A patch made of small side chains and exposed backbone gives a binder little to grip. It has to be recognized by its shape and by hydrogen bonds to peptide groups that would otherwise pair with water. Here a nanobody faces such a patch on bacterial large ribosomal subunit protein uL18, where a helix ends beside a strand. All structures, and the direction of every change in binding, come from computation, and none has been checked by experiment.

Target sequence: MAFNKNLRRSRIKRSVRKKISGTDARPRLSVFKSNTGIYAQLIDDLKGHTLAQASSKELGNKANINVSTSKEVGKKLAERAVAGGLTEVVFDRNGYLYHGNVKALAEGAREGGLKF

Starting nanobody: EVQLVESGGGLVQPGGSLTLSCAASGFTFSDYSMAWYRQAPGKKRELVAGITRSGITNYMDSVKGRFTISRDNAKNSVYLQMNSLRAEDTAVYYCAARTRSNLNNAYWGQGTLVTVSS

A model of the two together, with the target as the first chain:
Amino acid sequence: MAFNKNLRRSRIKRSVRKKISGTDARPRLSVFKSNTGIYAQLIDDLKGHTLAQASSKELGNKANINVSTSKEVGKKLAERAVAGGLTEVVFDRNGYLYHGNVKALAEGAREGGLKF
Amino acid sequence: EVQLVESGGGLVQPGGSLTLSCAASGFTFSDYSMAWYRQAPGKKRELVAGITRSGITNYMDSVKGRFTISRDNAKNSVYLQMNSLRAEDTAVYYCAARTRSNLNNAYWGQGTLVTVSS
């Protein structure tokens, strides 16, 4: 019987959420990957409010989802945040392994001025 | 209606100084973080300096020690003091305003041109 990756990721995601909660002062940087894009949000979990977002869709009609574009998404999110006076976040890999595109996004966010 | 009006741009020699101003109206200025951006011909717009509602500042690396952002909430204004200007600082400079709850969408000014040339 094949291992259910969706069920495992759901349990990991729930456990991470118990330890990671975003606030207005230190929002949660949440990463999501789909077949067609990589997305990042800064979330105030207390108010249920997204403070900022960025995605690979913003990089142009021909943007591929790879390490380079993922890094640019993280950098763009960070630049929006820093311009609004927000520098400290809590990184939430959202059940994904910390490598490849997720790692690249996090590195781009740090280069753009976010601390986590 | 929201307005951000930049002024103080002009032609200056390398090593010179300029003070840019941005006068704001149409929103509660003290609730907004303010920033200066610049865009040189053929280049993407880049963040130069930002200042939070409480006065905490940040700067791009190439301007640290040369530029100073400040705000005066009583005058609804933000300033950029630019010292030791270089040719690469030549750009249109834009003022921007953001609330914490909507960091994706800024109000923008029309820009003021700074030319650093001998």

The site includes the target's helix end (E79 to G84), the following loop (G85 to T87), a strand (H49 to Q53) and a loop carrying D24. Below, residues belong to the nanobody unless labelled as the target's. Each variant is made from, and compared with, the best design so far, called the incumbent.

The first variant combines R53N with L103P. R53, in CDR2, has no steady partner, whereas L103, in CDR3, lies against target L51, A52, G84 and L86 and forms a backbone-to-backbone hydrogen bond with target L51. The pair is predicted to bind far worse, and no reliable complex emerges. Proline lacks an amide hydrogen and restricts the backbone, so it may disrupt the strand pairing, though R53N could also contribute.

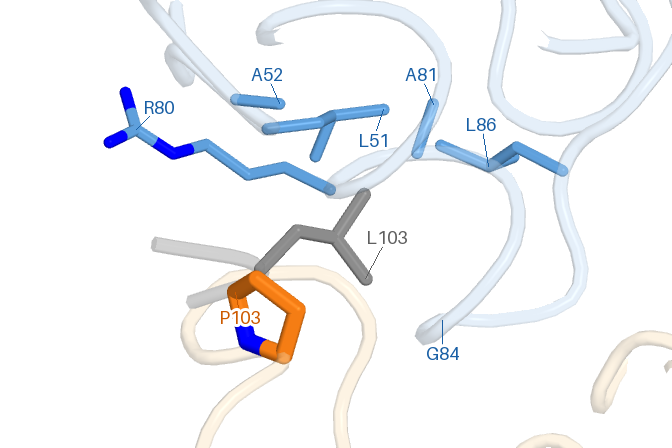
L103P, with the old side chain in gray, the new one in orange and target residues, including L51, A52 and L86, in blue. These views use one predicted model apiece and draw its polar contacts as dashes; only those that persist from model to model count as bonds in the text.

R100Y replaces a CDR3 arginine that hydrogen-bonds to the backbone of target D24 and rests on target L86. This variant is predicted to bind worse. The tyrosine bonds to target D44 instead and touches target L51 and L86. Elsewhere, N58 gains a hydrogen bond, but Y37 leaves target A83 and K44 loses its salt bridge to target E72. The new contacts apparently do not repay those surrendered.

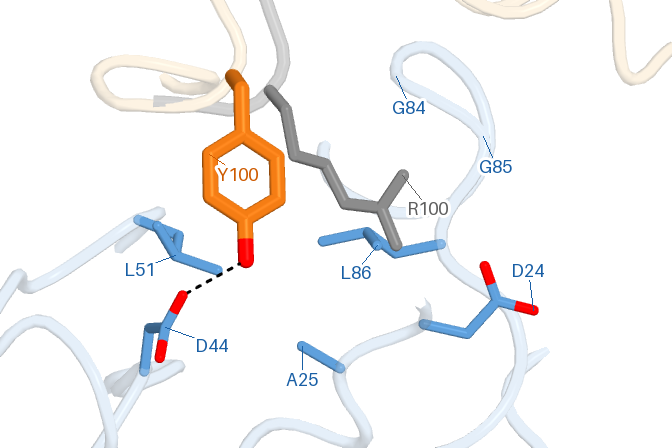
R100Y near target D24, D44, L51 and L86.

R98I and A106P both alter CDR3, where R98 lies over target A83 and G84 and A106 makes no lasting contact. Together they are predicted to bind better, and this variant becomes the incumbent. I98 covers the same residues and P106 stays off the target. L47 now reaches target E79 and N104 reaches target R80, while L103 leaves target L86. Isoleucine may suit the small, nonpolar helix end, or proline may steady the loop.

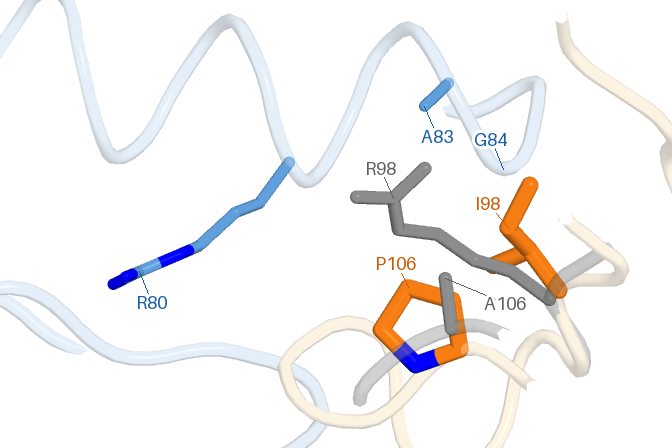
R98I and A106P with target R80, A83 and G84.

Next, I98R changes the residue over target A83 and G84, while R100Y replaces the arginine at target D24 and L86. The result is predicted to bind far worse. R98 still covers the helix end, and Y100 hydrogen-bonds to both target D24 and D44, but L47 loses target E79. Added hydrogen bonds are evidently no guarantee of improvement, and either substitution could carry part of the cost.

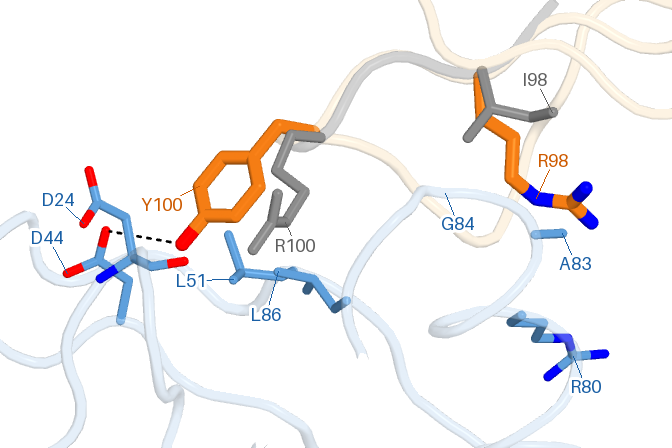
R100Y and I98R with target D24, D44, A83 and G84.

S33N and I98W both face the helix end. S33, in CDR1, hydrogen-bonds to the backbone of target G84, which I98 also touches. This combination is predicted to bind far worse and cannot be placed on the target with confidence. Both side chains grow, so crowding is a plausible cause.

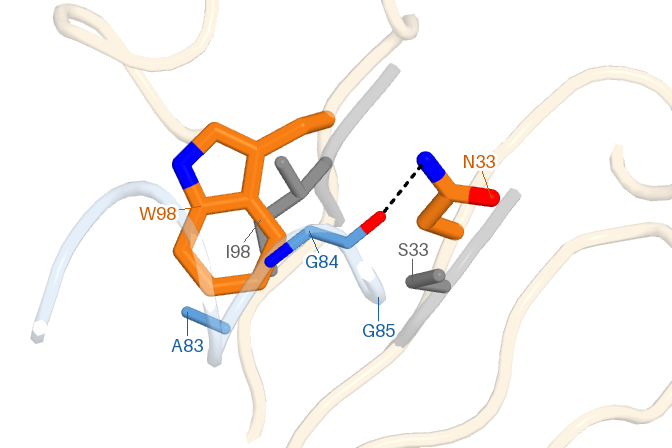
S33N and I98W beside target A83, G84 and G85.

T57P changes a CDR2 residue with no steady target contact. Predicted binding is about the same, and the incumbent stays. The proline also makes no contact. The backbone bond from L103 to target L51 drops out of the model, without an evident cost.

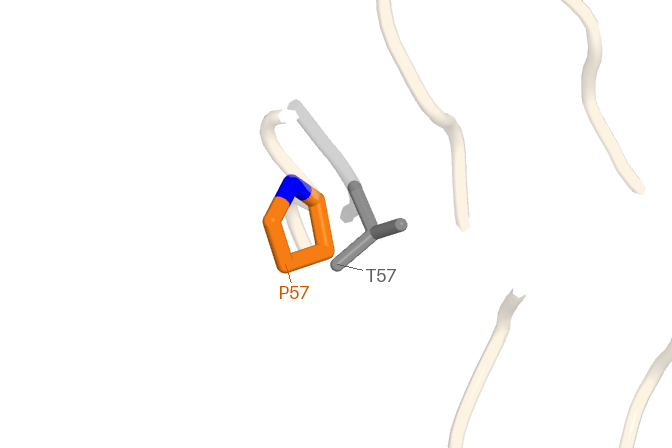
T57P, with no target residue close enough to draw.

N58E replaces a CDR2 residue touching target V82. Alongside it, N104W replaces one that lies against target A52, Q53 and R80 and bonds to the backbone of target Q53. The variant is predicted to bind far worse, with no dependable arrangement of the two proteins. A charge beside valine could be costly, as could a bulky ring in place of a small amide.

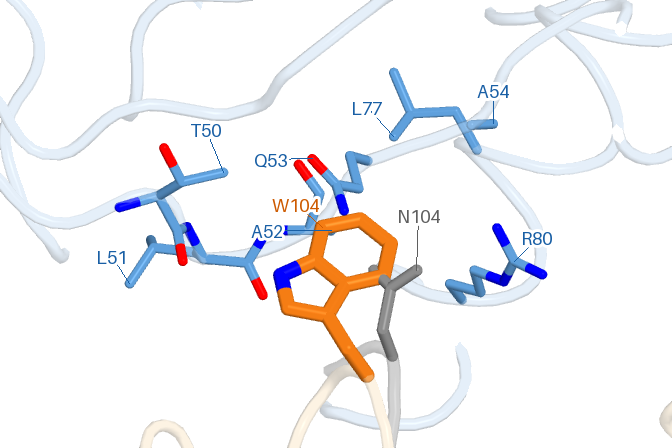
N104W laid onto the earlier design's pose, near target A52, Q53 and R80.

N58S shortens the side chain at target V82, and L103F enlarges the one at target L51, A52 and G84. These substitutions yield a design predicted to bind worse. S58 only grazes its partner, while F103 keeps the backbone bond and adds target R80, A81 and L86. The loss could reflect looser packing at position 58, an awkward fit of the ring, or both.

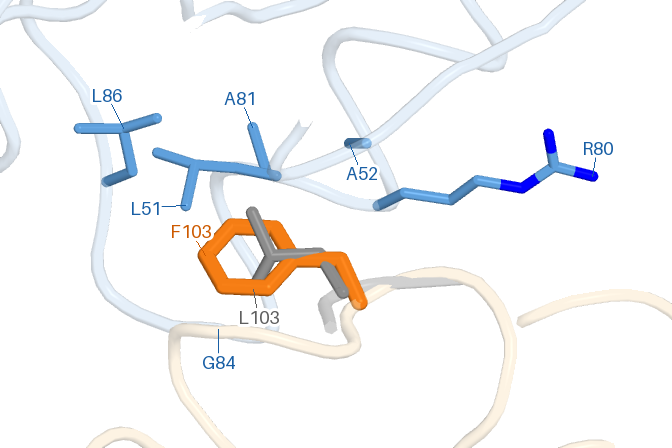
L103F among target L51, A52, R80, A81 and L86.

I56T alters another CDR2 position without a regular partner. It leaves predicted binding essentially unchanged and is not kept. T56 remains off the target, and the bond between L103 and target L51 again disappears, which cautions against reading too much into a single modelled contact.

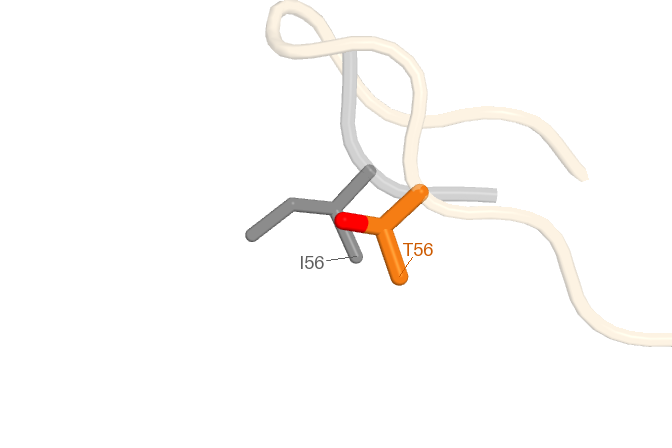
I56T, with no target residue within drawing range.

R100G, S101T and L103V change CDR3 together. R100 holds target D24 and L86, S101 brushes target T50 and L51, and L103 pairs with the strand. This variant is predicted to bind far worse. G100 loses the bond to target D24, T101 stays marginal, and V103 keeps its backbone bond but shifts its packing away from target L51. Losing the arginine is a likely contributor, though it is not isolated here.

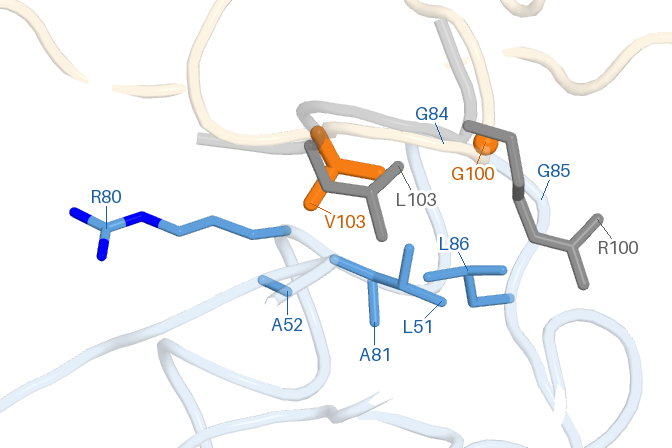
L103V and R100G with target L51, A52, R80 and L86.

I98Y, R100E and S101K replace residues that respectively cover the helix end, bond to target D24 and skim the strand. The design is predicted to bind far worse, and its position on the target is uncertain. Glutamate may be repelled by target D24 and tyrosine may crowd the helix, but no trustworthy contacts are available to check either idea.

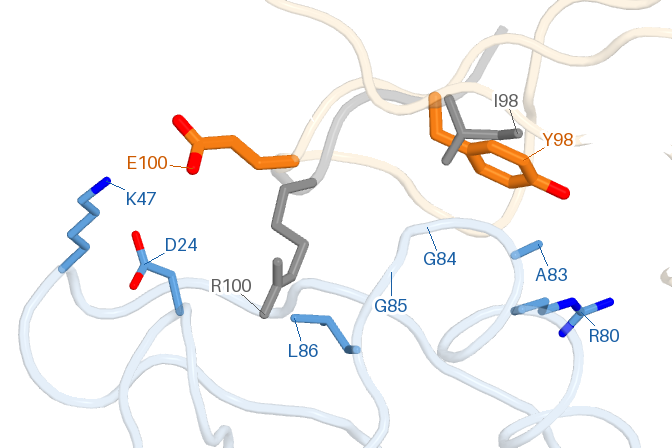
R100E and I98Y near target D24, A83, G84 and L86.

T99R changes a CDR3 residue that has no consistent contact with the target. The variant is predicted to bind better and takes over as incumbent. R99 finds no steady partner either, so the contacts do not explain the gain.

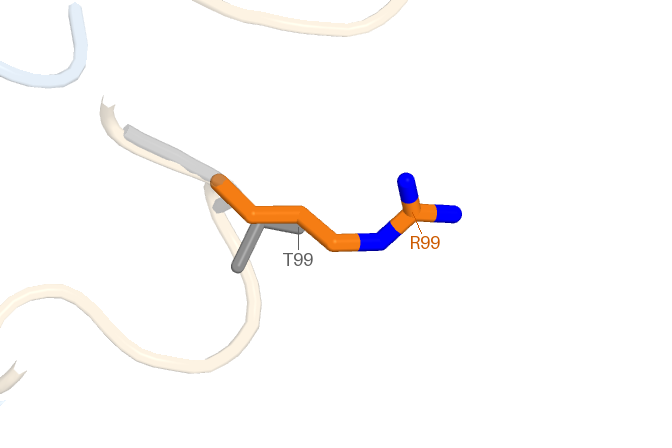
T99R, with no target residue near enough to show.

S33Y, R100E and N104D each replace a residue that hydrogen-bonds to the target's backbone, at its G84, D24 and Q53 respectively. The resulting nanobody is predicted to bind far worse and settles into no convincing complex. Carboxylates cannot donate hydrogen bonds as arginine and asparagine can, and tyrosine may be too large for the serine's place. Any of these could matter.

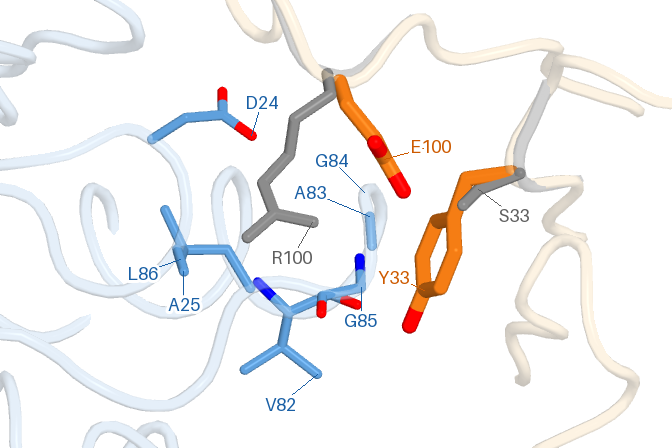
R100E and S33Y laid onto the earlier design's pose, near target D24, G84 and L86.

M34F, T52S and T57P come next. M34, in CDR1, and T57 have no steady contacts, and T52 just brushes target G85. This variant is predicted to bind better, so all three substitutions are carried forward. F34 and S52 touch the target only lightly and P57 has no steady contact, yet A35 and Y37 now rest on target A83, and L47 on target V82. The nanobody may seat more closely against the helix. T57P alone was neutral earlier, which points toward the other two without separating them.

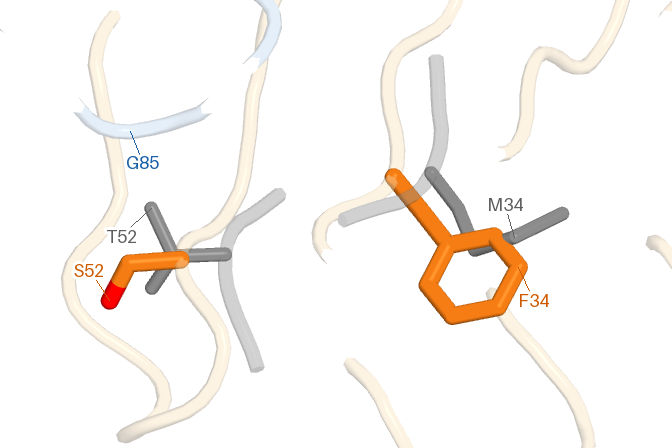
T52S and M34F with target G85.

R100N replaces an arginine that, in this incumbent, lies against target D24 and L86 and makes both a backbone hydrogen bond and a salt bridge with that aspartate. The asparagine version is predicted to bind worse. N100 only skims target L51, G84 and L86, and R53 loses its own salt bridge to target D24. This single substitution suggests that reach and positive charge matter here.

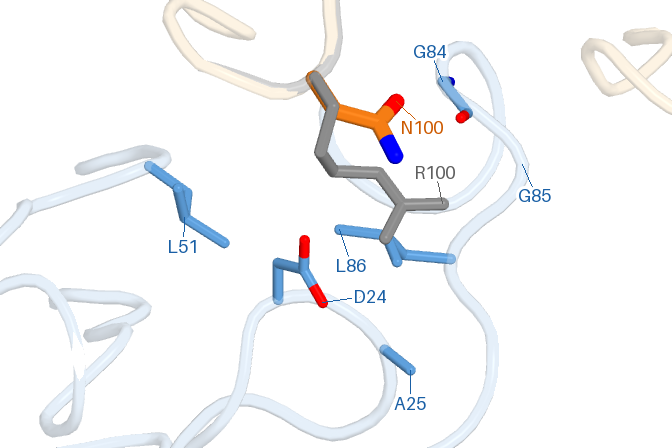
R100N near target D24, L51, G84 and L86.

S52N and N102Q lengthen residues in faint contact with target G85 and L51, while N104R replaces the amide that bonds to target Q53 and touches target R80. The trio is predicted to bind far worse, leaving no credible pose to inspect. An arginine beside target R80 might be repelled, and extra bulk at position 52 might also interfere.

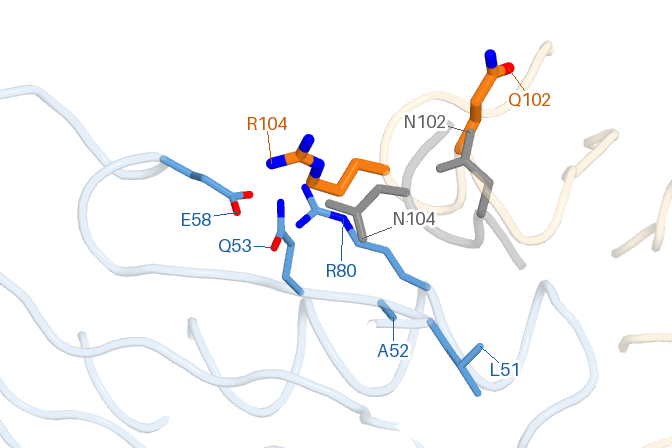
N104R and N102Q with target L51, Q53 and R80.

S52L changes only the serine that grazes target G85. It is predicted to bind far worse. The leucine does press against that glycine, and L103 regains target G84, but S33 loses its hydrogen bond and both A35 and Y37 come away from target A83. The larger side chain probably acts as a wedge, gaining local contact while holding the neighboring surface off the helix.

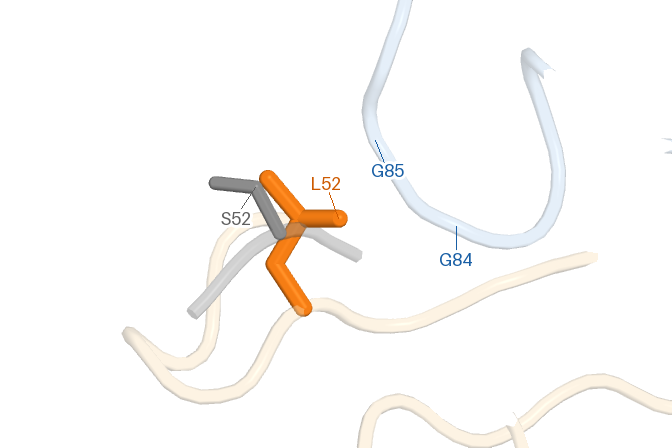
S52L beside target G84 and G85.

S33T adds a methyl group to the residue bonded to target G84, and L103Y replaces the leucine on target L51 and A52. The prediction is that this pair binds far worse. Both positions keep their hydrogen bonds, and Y103 spreads onto target R80, A81, G84 and L86, while R100 loses target L86. As with phenylalanine, a ring here accompanies broader contact and a poorer result, but neither ring is tested alone.

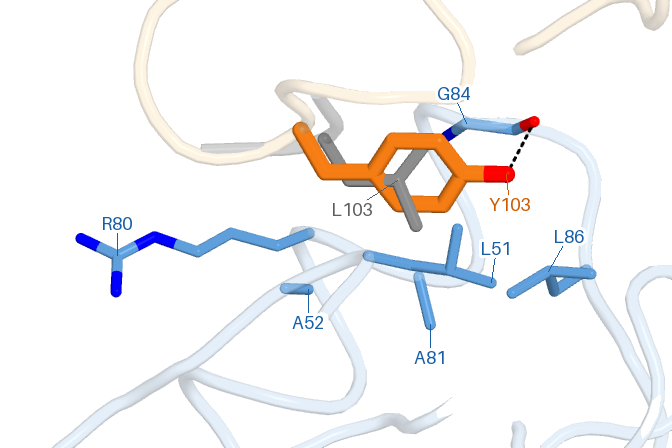
L103Y among target L51, A52, R80, G84 and L86.

F34T, R100K and S101Y replace residues that respectively brush target A83, engage target D24 and L86, and bond through the backbone to target H49. This variant is predicted to bind worse. T34 remains marginal, and Y101 hydrogen-bonds to target D24, D44 and K47. K100 keeps the bond to the backbone of target D24, but neither it nor R53 forms a salt bridge there. Those lost charge pairs may outweigh the new bonds, although F34T could also contribute.

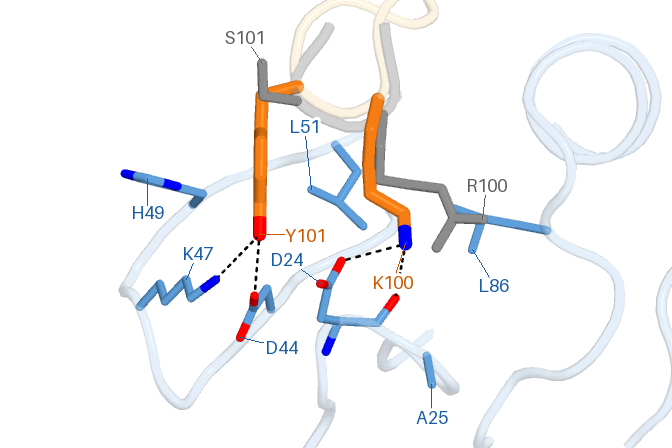
R100K and S101Y with target D24, D44, K47 and H49.

The best design overall carries M34F, T52S, T57P, R98I, T99R and A106P, and is predicted to bind far better than the starting nanobody.

Final sequence: EVQLVESGGGLVQPGGSLTLSCAASGFTFSDYSFAWYRQAPGKKRELVAGISRSGIPNYMDSVKGRFTISRDNAKNSVYLQMNSLRAEDTAVYYCAAIRRSNLNNPYWGQGTLVTVSS

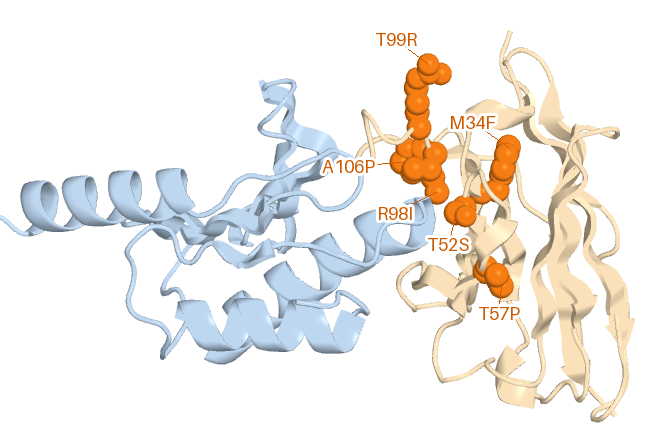
The whole final complex, with the target in pale blue, the nanobody in pale orange and the side chains that differ from the start as orange spheres.

The predictions favor a binder that sits close against the target's helix end. S33 supplies a small hydrogen-bonding group for the backbone of target G84, while A35, Y37, L47, N58 and a compact, nonpolar I98 cover the surface around target V82 and A83. Position 52, facing target G85, is best kept small. F34, P57, R99 and P106 accompany predicted gains with little or no direct contact, and only R99 earns its credit alone.

Toward target D24, the predictions favor arginine at position 100, supported by R53. Along the target's strand, they favor backbone bonds from S101 and L103, a medium-sized aliphatic side chain at 103 and a small neutral amide at 104, although these positions change only in combination with others. The clearest things to avoid are bulk at 52 and loss of the arginine at 100. Combined substitutions also argue against larger residues at 33, aromatic rings at 98 or 103, proline at 103, and charge or bulk at 104.